# Reading a Binder Interface Swap by Swap: A Pyocin Knob Domain Target

The target is a pyocin knob domain-containing protein from *Phocaeicola vulgatus*, a common human gut bacterium; the chain shown may be only one domain of it. Structures and binding effects alike are computed throughout these notes, and nothing here has been measured.

Target sequence: MLLGGLIGINDSWFRSRIPTFKGDVETLVVSGIYGITPESINNPINGYGILSVFSVGNESRVMYLLISVNGATFIRVKYDKSDSKWKKLSLAS

The target's site is largely a greasy sheet surface. Its strands present I7, I33, I50, F54, M63, L65, I67, I75 and V77, and its tail adds L89 and L91. Charge sits around this surface, including D11, R15, R17, R61 and K87.

The binder has 84 residues, with two helices and three strands.

Starting binder sequence: SELTKKLQEKIQRFFRRALEAYLEGDEEKERELYLESLKLVAEILIEYVSDFKAKFREREDGSATFELRDEDGNLIFKITINLS

Predicted starting complex, target first:
């Protein structure tokens, strides 16, 4: 049984510039970095931010790192039927 | 759990660099920023999210390997980055 996502990433993999993503974040499984606007849905920030997506060639296996302009940071890991949901990271004072 | 001040500073620095690259359209920075974001994910998962076992190794040639396993040791992700 092939478990886990396996992927090699090289220089030719990357796009020419960081794109804007305006759709449903839960459908975004193309690896890369994205600008996030208030138009996106199913994201925890309701605003502008930067989203990194790590997908390993299987739509059921993806990690997200989302950082909002106001500093809030979220991580999410989805694989198979498991979904951590958005975990907001607590900041030290 | 809480982020350390050091990791907080790394996240803030990454965000400022990523936002700048996004607004300016600098194509060469996406590669560096993506690798940096993977390092941040690894650091966060290793230190602050107990649901997973994460491992990250960066080699002297700039290549890197990230592995993520569940608590039972089953491999969820393996990402190998080879930069030239």
């Amino acid at each position: 049984m092939l478990l886990g996502g396996l992927i090699g990433i090289n220089d030719s993999w990357f796009r020419s510039r960081i794109p804007t993503f305006k759709g449903d974040v839960e459908t975004l499984v193309v690896s890369g970095i994205y600008g996030i606007t208030p138009e996106s849905i199913n994201n925890p920030i309701n605003g502008y931010g930067i989203l990194s997506v790590f997908s390993v060639g299987n739509e059921s296996r993806v990690m997200y790192l989302l950082i909002s302009v106001n500093g809030a940071t979220f991580i999410r890991v989805k694989y198979d039927k498991s979904d951590s949901k958005w975990k907001k990271l607590s900041l030290a004072s | 759990s809480e982020l350390t001040k050091k990791l907080q500073e790394k996240i803030q620095r990454f965000f400022r660099r990523a936002l700048e690259a996004y607004l300016e359209g600098d194509e060469e920075k996406e590669r560096e920023l993506y690798l940096e974001s993977l390092k941040l994910v690894a650091e966060i998962l290793i230190e602050y999210v107990s649901d997973f076992k994460a491992k990250f190794r960066e080699r002297e040639d700039g290549s890197a390997t990230f592995e993520l396993r569940d608590e039972d040791g089953n491999l969820i992700f393996k990402i190998t980055i080879n930069l030239s």

In the starting model, the binder's helix 1 sets I11, F14, F15 and A18 against the target's I50 and I67. Helix 2 brings Y34, L38 and V41 to F54 and its neighbours. Strand 3 runs beside a target strand, with backbone hydrogen bonds to G5, I7 and I9. "The parent" means the best design so far, and each mutant is compared with it. A swap is kept only when its mutant becomes the new parent.

## L3K and S84N

L3K with S84N on the target: probable impairment, and a large one. The parent stays. Binder L3, in the N-terminal loop, packs against target L89 and shares a backbone hydrogen bond with S90. Binder S84, at the other end of the chain, hydrogen-bonds to D11. The model settles on no reliable placement for either new residue. Putting lysine's charge beside greasy L89 is a plausible cause, but the two swaps are not separated.

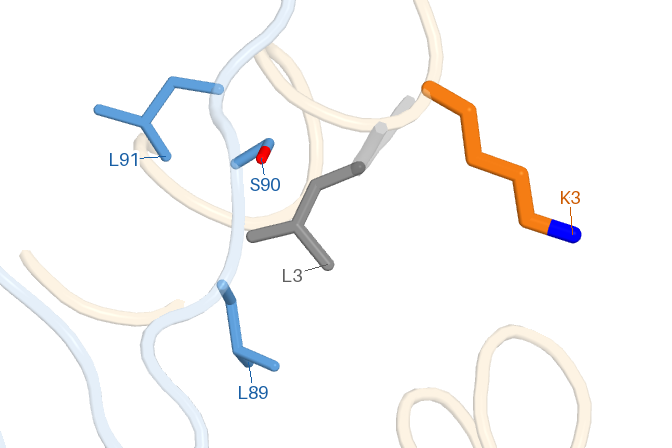
Close-up of L3K, the variant laid onto the earlier design's pose, with the old side chain gray, the new one orange and target residues L89, S90 and L91 blue. The close-ups each come from a single predicted structure, whose polar contacts are dashed; the text goes by what most predictions agree on, which may be fewer bonds.

## S1Q and Y34D

Under the S1Q and Y34D variant, interaction with the target is predicted to be strongly disfavoured, so the parent stays. Binder S1 only grazes S90, and Q1 does little more, touching L89 and S90 lightly. Y34, on helix 2, has far more to lose: it packs on W13, F14, G32, I33 and F54, and its side chain hydrogen-bonds to the backbone of V53. D34 merely brushes F54. The likely problem is a small, charged group replacing a broad aromatic ring, though S1Q changes at the same time.

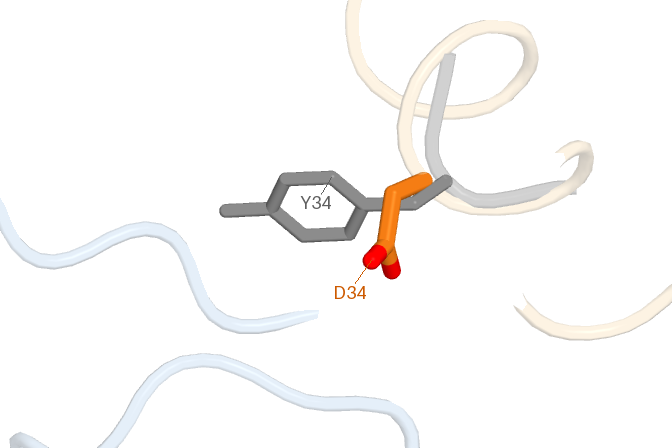
Close-up of Y34D, the old binder laid onto the new pose; no target residue is close enough to be drawn.

## Q8I and E27D

Model output for Q8I with E27D: severely impaired binding to the target. The parent is retained. Binder Q8, on helix 1, packs on L91, and its side chain hydrogen-bonds to the backbone of A92. E27, in the loop between the helices, packs on S16. Neither replacement gets a dependable position. Isoleucine lacks glutamine's polar group, which may matter at Q8, but E27D could share the blame.

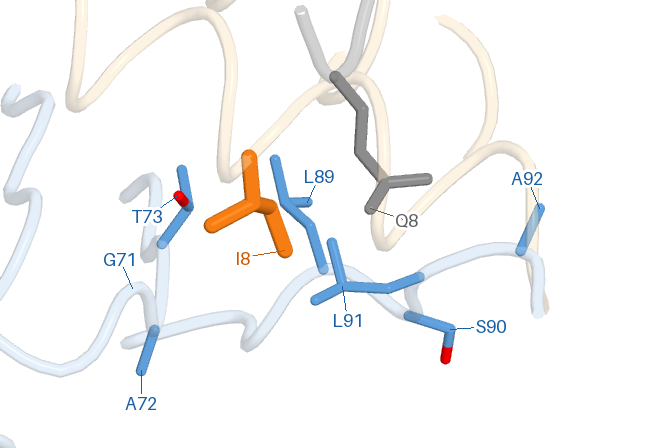
Close-up of Q8I, the variant laid onto the earlier design's pose, with target residues G71, A72, T73, L89, S90, L91 and A92.

## K5Y and I76S

K5Y with I76S is expected to render the binder far less potent at binding the target, and the parent does not change. Binder K5, on helix 1, has no lasting target contact. I76, on strand 3, packs on Y79, while its backbone hydrogen-bonds to R61. The new contacts cannot be read with confidence. Serine is smaller and more polar than isoleucine, so it probably covers Y79 less well; K5Y's share remains unknown.

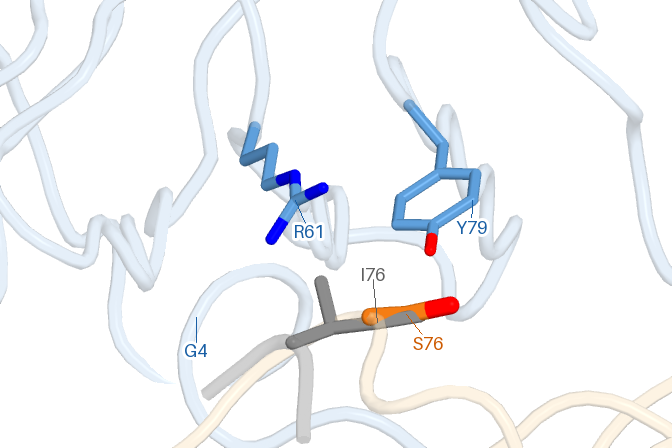
Close-up of I76S, with target residues G4, R61 and Y79.

## A18P and Y34L

A18P with Y34L on the target: probable impairment, again large. Neither swap is kept. Binder A18, on helix 1, packs on I50; Y34 makes the wide set of contacts around F54 described above. The model is unsure where P18 and L34 go. Leucine is greasy, but it has neither tyrosine's ring nor its hydroxyl, so greasiness alone may not be enough at position 34. Proline within a helix is a second suspect, and this mutant cannot tell them apart.

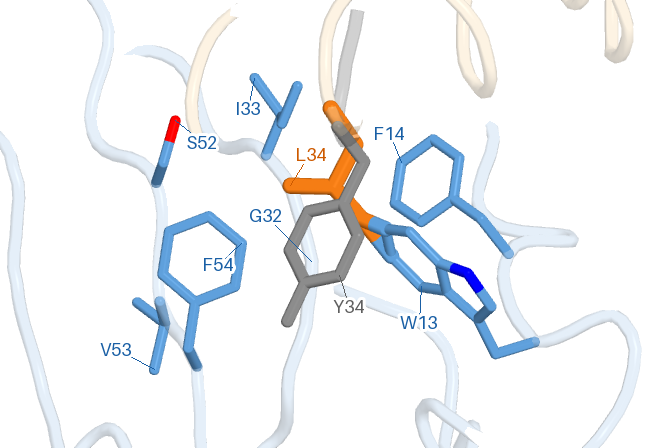
Close-up of Y34L, with target residues W13, F14, G32, I33, S52, V53 and F54.

## A18L and F52L

Under the A18L and F52L variant, interaction with the target is predicted to be heavily disfavoured. The parent carries on unchanged. Binder A18 packs on I50 from helix 1, and F52, on strand 1, packs on V77 and Y79. Neither leucine has a trustworthy modelled placement. Losing the aromatic ring at F52 may contribute, but the pairing leaves the cause open.

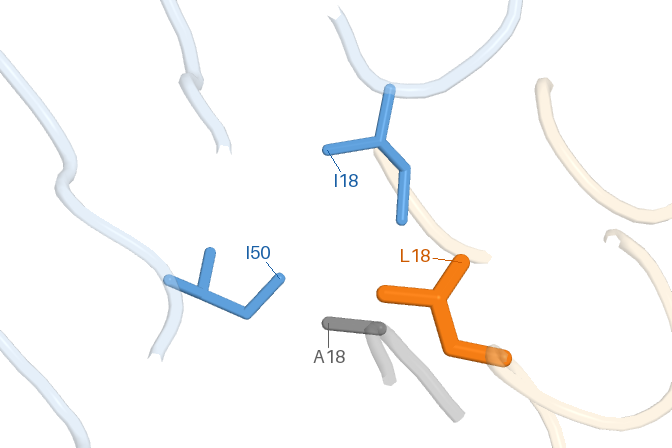
Close-up of A18L, with target residues I18 and I50.

## F14M and F77E

Model output for F14M with F77E: greatly impaired binding to the target. Both swaps are dropped. Binder F14, on helix 1, packs on I67. F77, on strand 3, sits among V56, R61, V62 and M63. No clear contacts emerge for M14 or E77. A charged glutamate is an unlikely stand-in for a greasy ring among V56, V62 and M63, although F14M is also present.

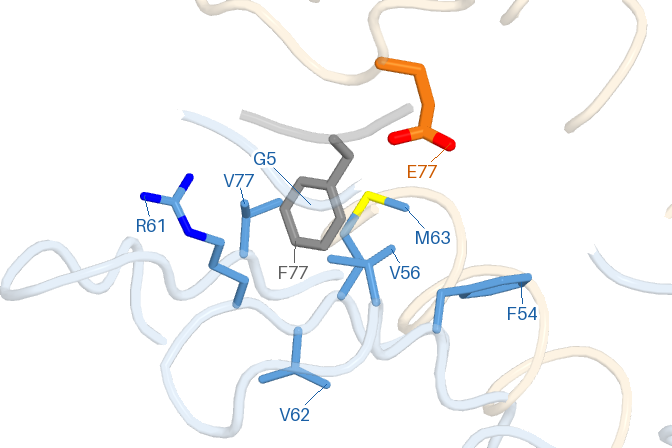
Close-up of F77E, the variant laid onto the earlier design's pose, with target residues G5, F54, V56, R61, V62, M63 and V77.

## Q8M and A18W

Q8M with A18W is predicted to render the binder neither more nor less potent at binding the target. With no gain, the parent is kept. Binder M8 still packs on L91 but loses the side-chain hydrogen bond to the backbone of A92. W18 keeps I50 and adds I33. Elsewhere, E30 gains a salt bridge with R17 and F52 reaches the target's S84, while F15 leaves S68, Y22 loses its hydrogen bond to T20 and E27 leaves S16. The larger greasy surface of W18 may offset some losses, but the balance is uncertain.

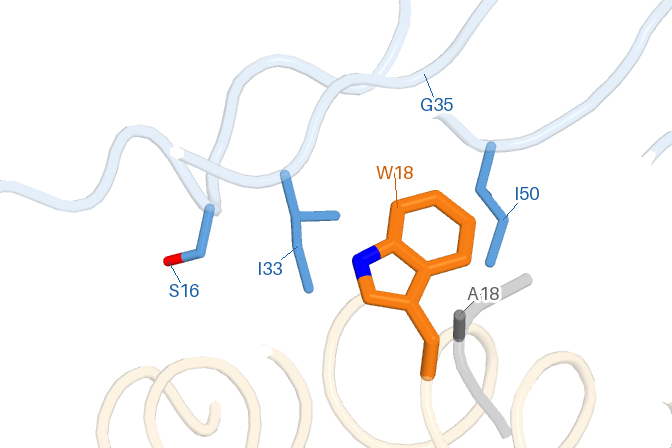
Close-up of A18W, with target residues S16, I33, G35 and I50.

## F14V and I44Y

F14V with I44Y on the target: probable impairment, and a severe one. The parent stands. Binder F14 packs on I67 from helix 1; I44, on helix 2, packs on I75 and L89. The model cannot place V14 or Y44 convincingly. Like F14M, F14V removes an aromatic ring facing I67, which may be the shared weakness. Each time, though, a second swap comes along.

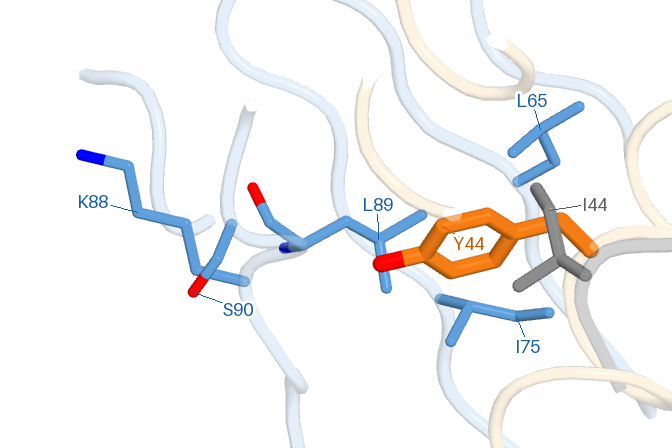
Close-up of I44Y, the variant laid onto the earlier design's pose, with target residues L65, I75, K88, L89 and S90.

## L3H

Under the L3H variant, interaction with the target is predicted to be very much disfavoured, and L3 remains in the parent. This mutant changes one residue, so the predicted loss belongs to that swap. Binder L3 packs on L89 and pairs backbone to backbone with S90; H3 has no well-defined placement. Histidine is more polar than leucine and probably makes a poorer partner for L89, in keeping with the L3K result.

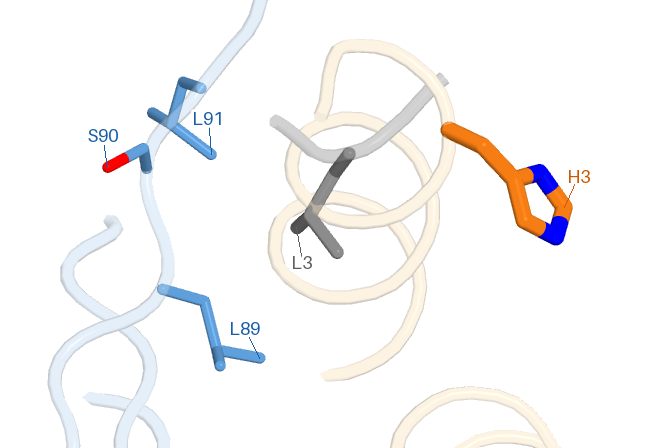
Close-up of L3H, the variant laid onto the earlier design's pose, with target residues L89, S90 and L91.

## L7M

Model output for L7M: improved binding to the target. The gain is plain, and L7M joins the parent. Binder position 7, on helix 1, has no steady contact with the target before or after the swap. Elsewhere, Y34 no longer packs on W13, nor L40 on L65. Those are losses, so the contacts do not explain the predicted improvement.

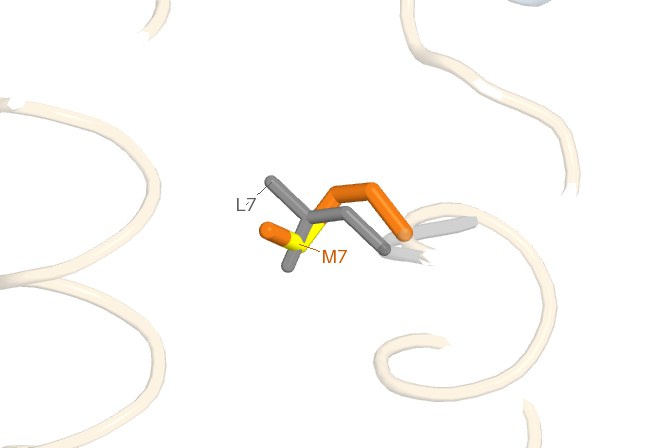
Close-up of L7M; no target residue is close enough to be drawn.

## L33Y

L33Y is expected to render the binder much less potent at binding the target. The parent, now carrying L7M, is unchanged. Binder L33, on helix 2, only skims I18 and I33, and Y33 has no reliable modelled position. Tyrosine is larger and more polar than leucine, so it may fit poorly here. A light contact does not make a position free to change.

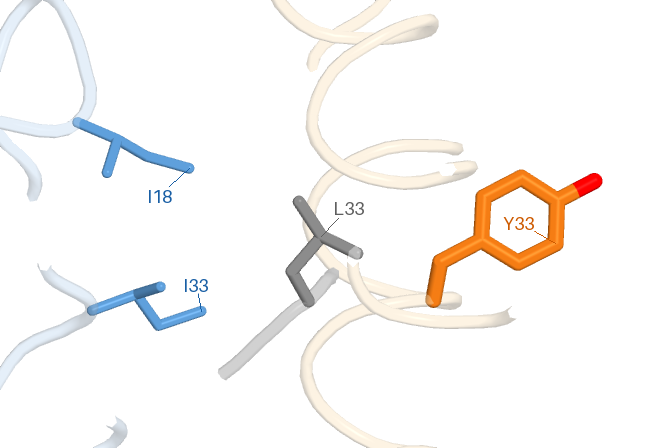
Close-up of L33Y, the variant laid onto the earlier design's pose, with target residues I18 and I33.

## T80L

T80L on the target: probable impairment, large in size. T80 is kept. In this parent, binder T80, on strand 3, just grazes G5. L80 shows backbone hydrogen bonds with I7 and I9, which looks like a gain. Meanwhile Y22 loses I50 and I79 loses V56. These modest losses hardly account for so large a predicted drop, and the contacts leave it unexplained.

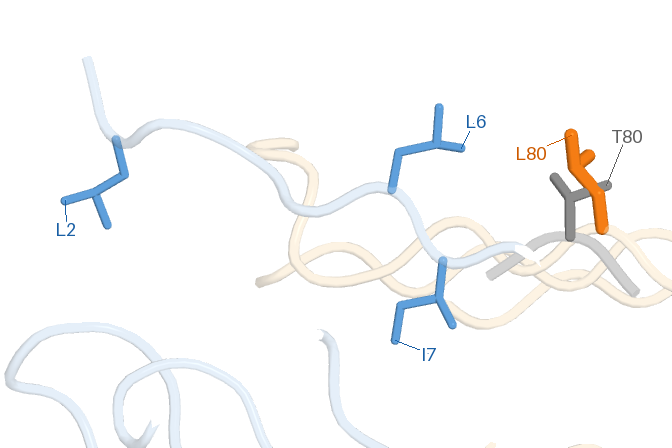
Close-up of T80L, with target residues L2, L6 and I7.

## T4S and N74E

Under the T4S and N74E variant, interaction with the target is predicted to be favoured, by a clear margin, and both swaps enter the parent. Binder position 4, in the N-terminal loop, has no steady target contact as threonine or serine. N74, in the loop before strand 3, has none either, but E74 forms a salt bridge with K81. In addition, R31 packs on D11, and D70 both packs on and hydrogen-bonds to Y79. Opposite charges at E74 and K81 offer a likely reason, but T4S is never tested apart from N74E.

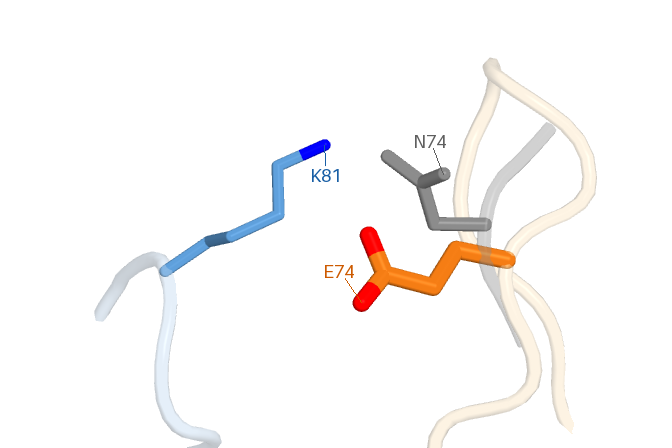
Close-up of N74E, with target residue K81.

## L23E

Model output for L23E: drastically impaired binding to the target. The parent, with T4S, L7M and N74E, holds. Binder position 23, near the end of helix 1, has no steady target contact in either form. Around it, Y22 stops packing on T20 and G35. E30 trades its salt bridge with R15 for packing on R17 and side-chain hydrogen bonds to the backbones of R17 and I18. Swapping a greasy residue for a charged one may disturb the binder itself, but the contacts cannot confirm this.

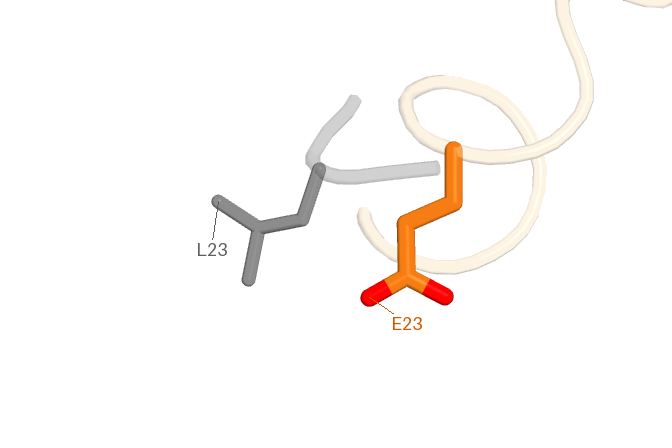
Close-up of L23E; no target residue is close enough to be drawn.

## F77K and K78L

F77K with K78L is predicted to render the binder far less potent at binding the target, so neither is adopted. In this parent, binder F77 packs on G5, F54, V56, R61, V62 and M63. Its strand 3 neighbour K78 packs on L6 and pairs backbone to backbone with G5 and I7. Neither new side chain is placed with confidence. F77E and F77K carry opposite charges, yet both mutants fare badly; what they share is the loss of a greasy ring. K78L still clouds the comparison.

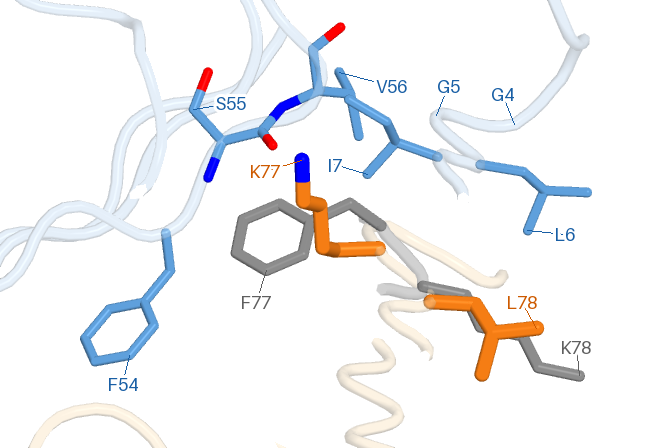
Close-up of F77K and K78L, the variant laid onto the earlier design's pose, with target residues G4, G5, L6, I7, F54, S55 and V56.

## T80L in the newer parent

T80L on the target: probable impairment, plain rather than large this time. T80 stays. Here both T80 and L80 make backbone hydrogen bonds with I7 and I9, and L80 also packs on L6. An extra greasy contact therefore comes with a weaker predicted result. The listed contacts give no reason for it.

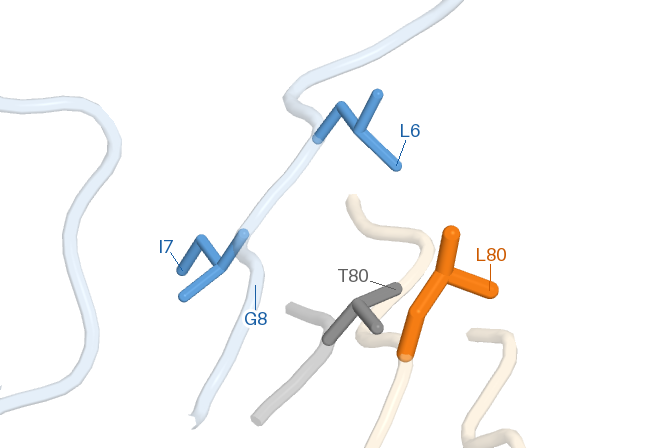
Close-up of T80L, with target residues L6, I7 and G8.

## E28K and K78P

Under the E28K and K78P variant, interaction with the target is predicted to be essentially unaffected, and the parent is kept. Binder E28, in the loop between the helices, lightly touches S16; K28 has no steady contact. P78 loses the backbone hydrogen bonds with G5 and I7 and the packing on L6, and just reaches V56. I79 also leaves F54. Proline's backbone is less able to hydrogen-bond, which fits the lost pairing, but why the prediction holds level is unclear.

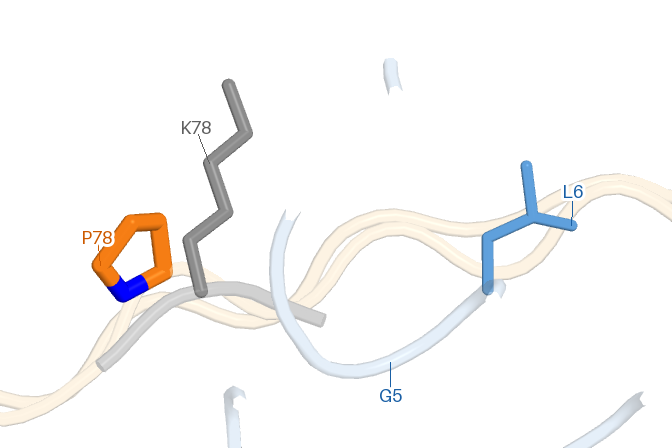
Close-up of K78P, with target residues G5 and L6.

## Q8M

Model output for Q8M: impaired binding to the target, by a plain margin. Q8 is retained. In this parent, binder Q8 packs on L91 without the earlier hydrogen bond to A92, and M8 packs on L91 too. Elsewhere, R31 leaves D11 and I44 leaves I75. The loss of a polar group at position 8 may matter, but the contacts give only a partial account.

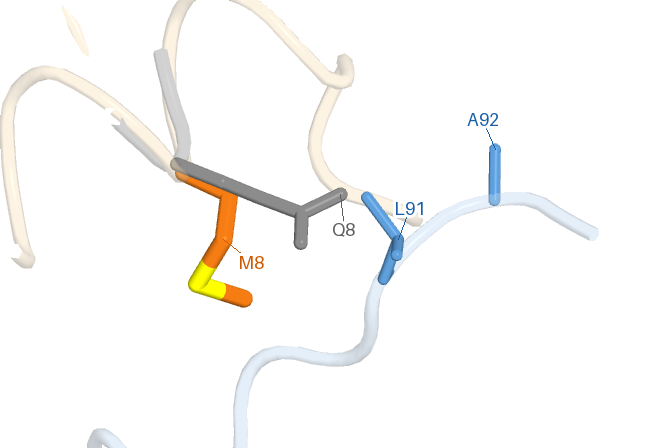
Close-up of Q8M, with target residues L91 and A92.

## The best design

The best design overall is the parent carrying T4S, L7M and N74E, and its predicted advantage over the starting binder is large.

Final binder sequence: SELSKKMQEKIQRFFRRALEAYLEGDEEKERELYLESLKLVAEILIEYVSDFKAKFREREDGSATFELRDEDGELIFKITINLS

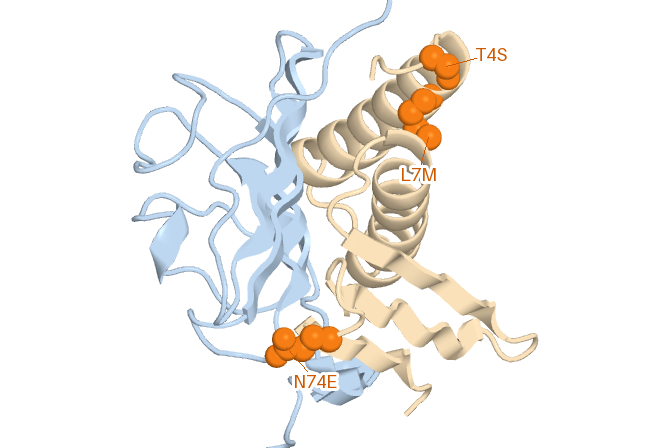
The whole final complex, target pale blue and binder pale orange, with the side chains that differ from the start shown as orange spheres.

## What this target wants from a binder

The predictions favor greasy side chains over the target's greasy surface. L3 should stay leucine against L89: L3H alone is predicted to cost a great deal, and L3K points the same way in company. Aromatic rings look valuable at F14 over I67, at Y34 around F54, and at F77 among V56, V62 and M63. Every swap tried at those three positions fares badly, though always beside another change.

Charge is best matched to charge. In the final model, E74, D70 and D72 all form salt bridges with K81, R31 pairs with D11, E30 with R15, and D51 with K87. Adding E74 looks promising, with the caveat that T4S arrives alongside it.

Strand 3 should keep T80, since leucine is predicted to hurt in both parents. Position 78 looks more forgiving: K78P is level alongside E28K, while K78L fails only in company with F77K. Q8 is best left as glutamine, while A18 is unsettled, since tryptophan holds level beside Q8M but leucine and proline appear in poor mutants.

Finally, avoid treating quiet positions as free. L23E and L33Y are both predicted to be very costly despite little or no direct contact at the original residue, while L7M helps without touching the target at all. Contacts are a guide to this interface, not a full account of it.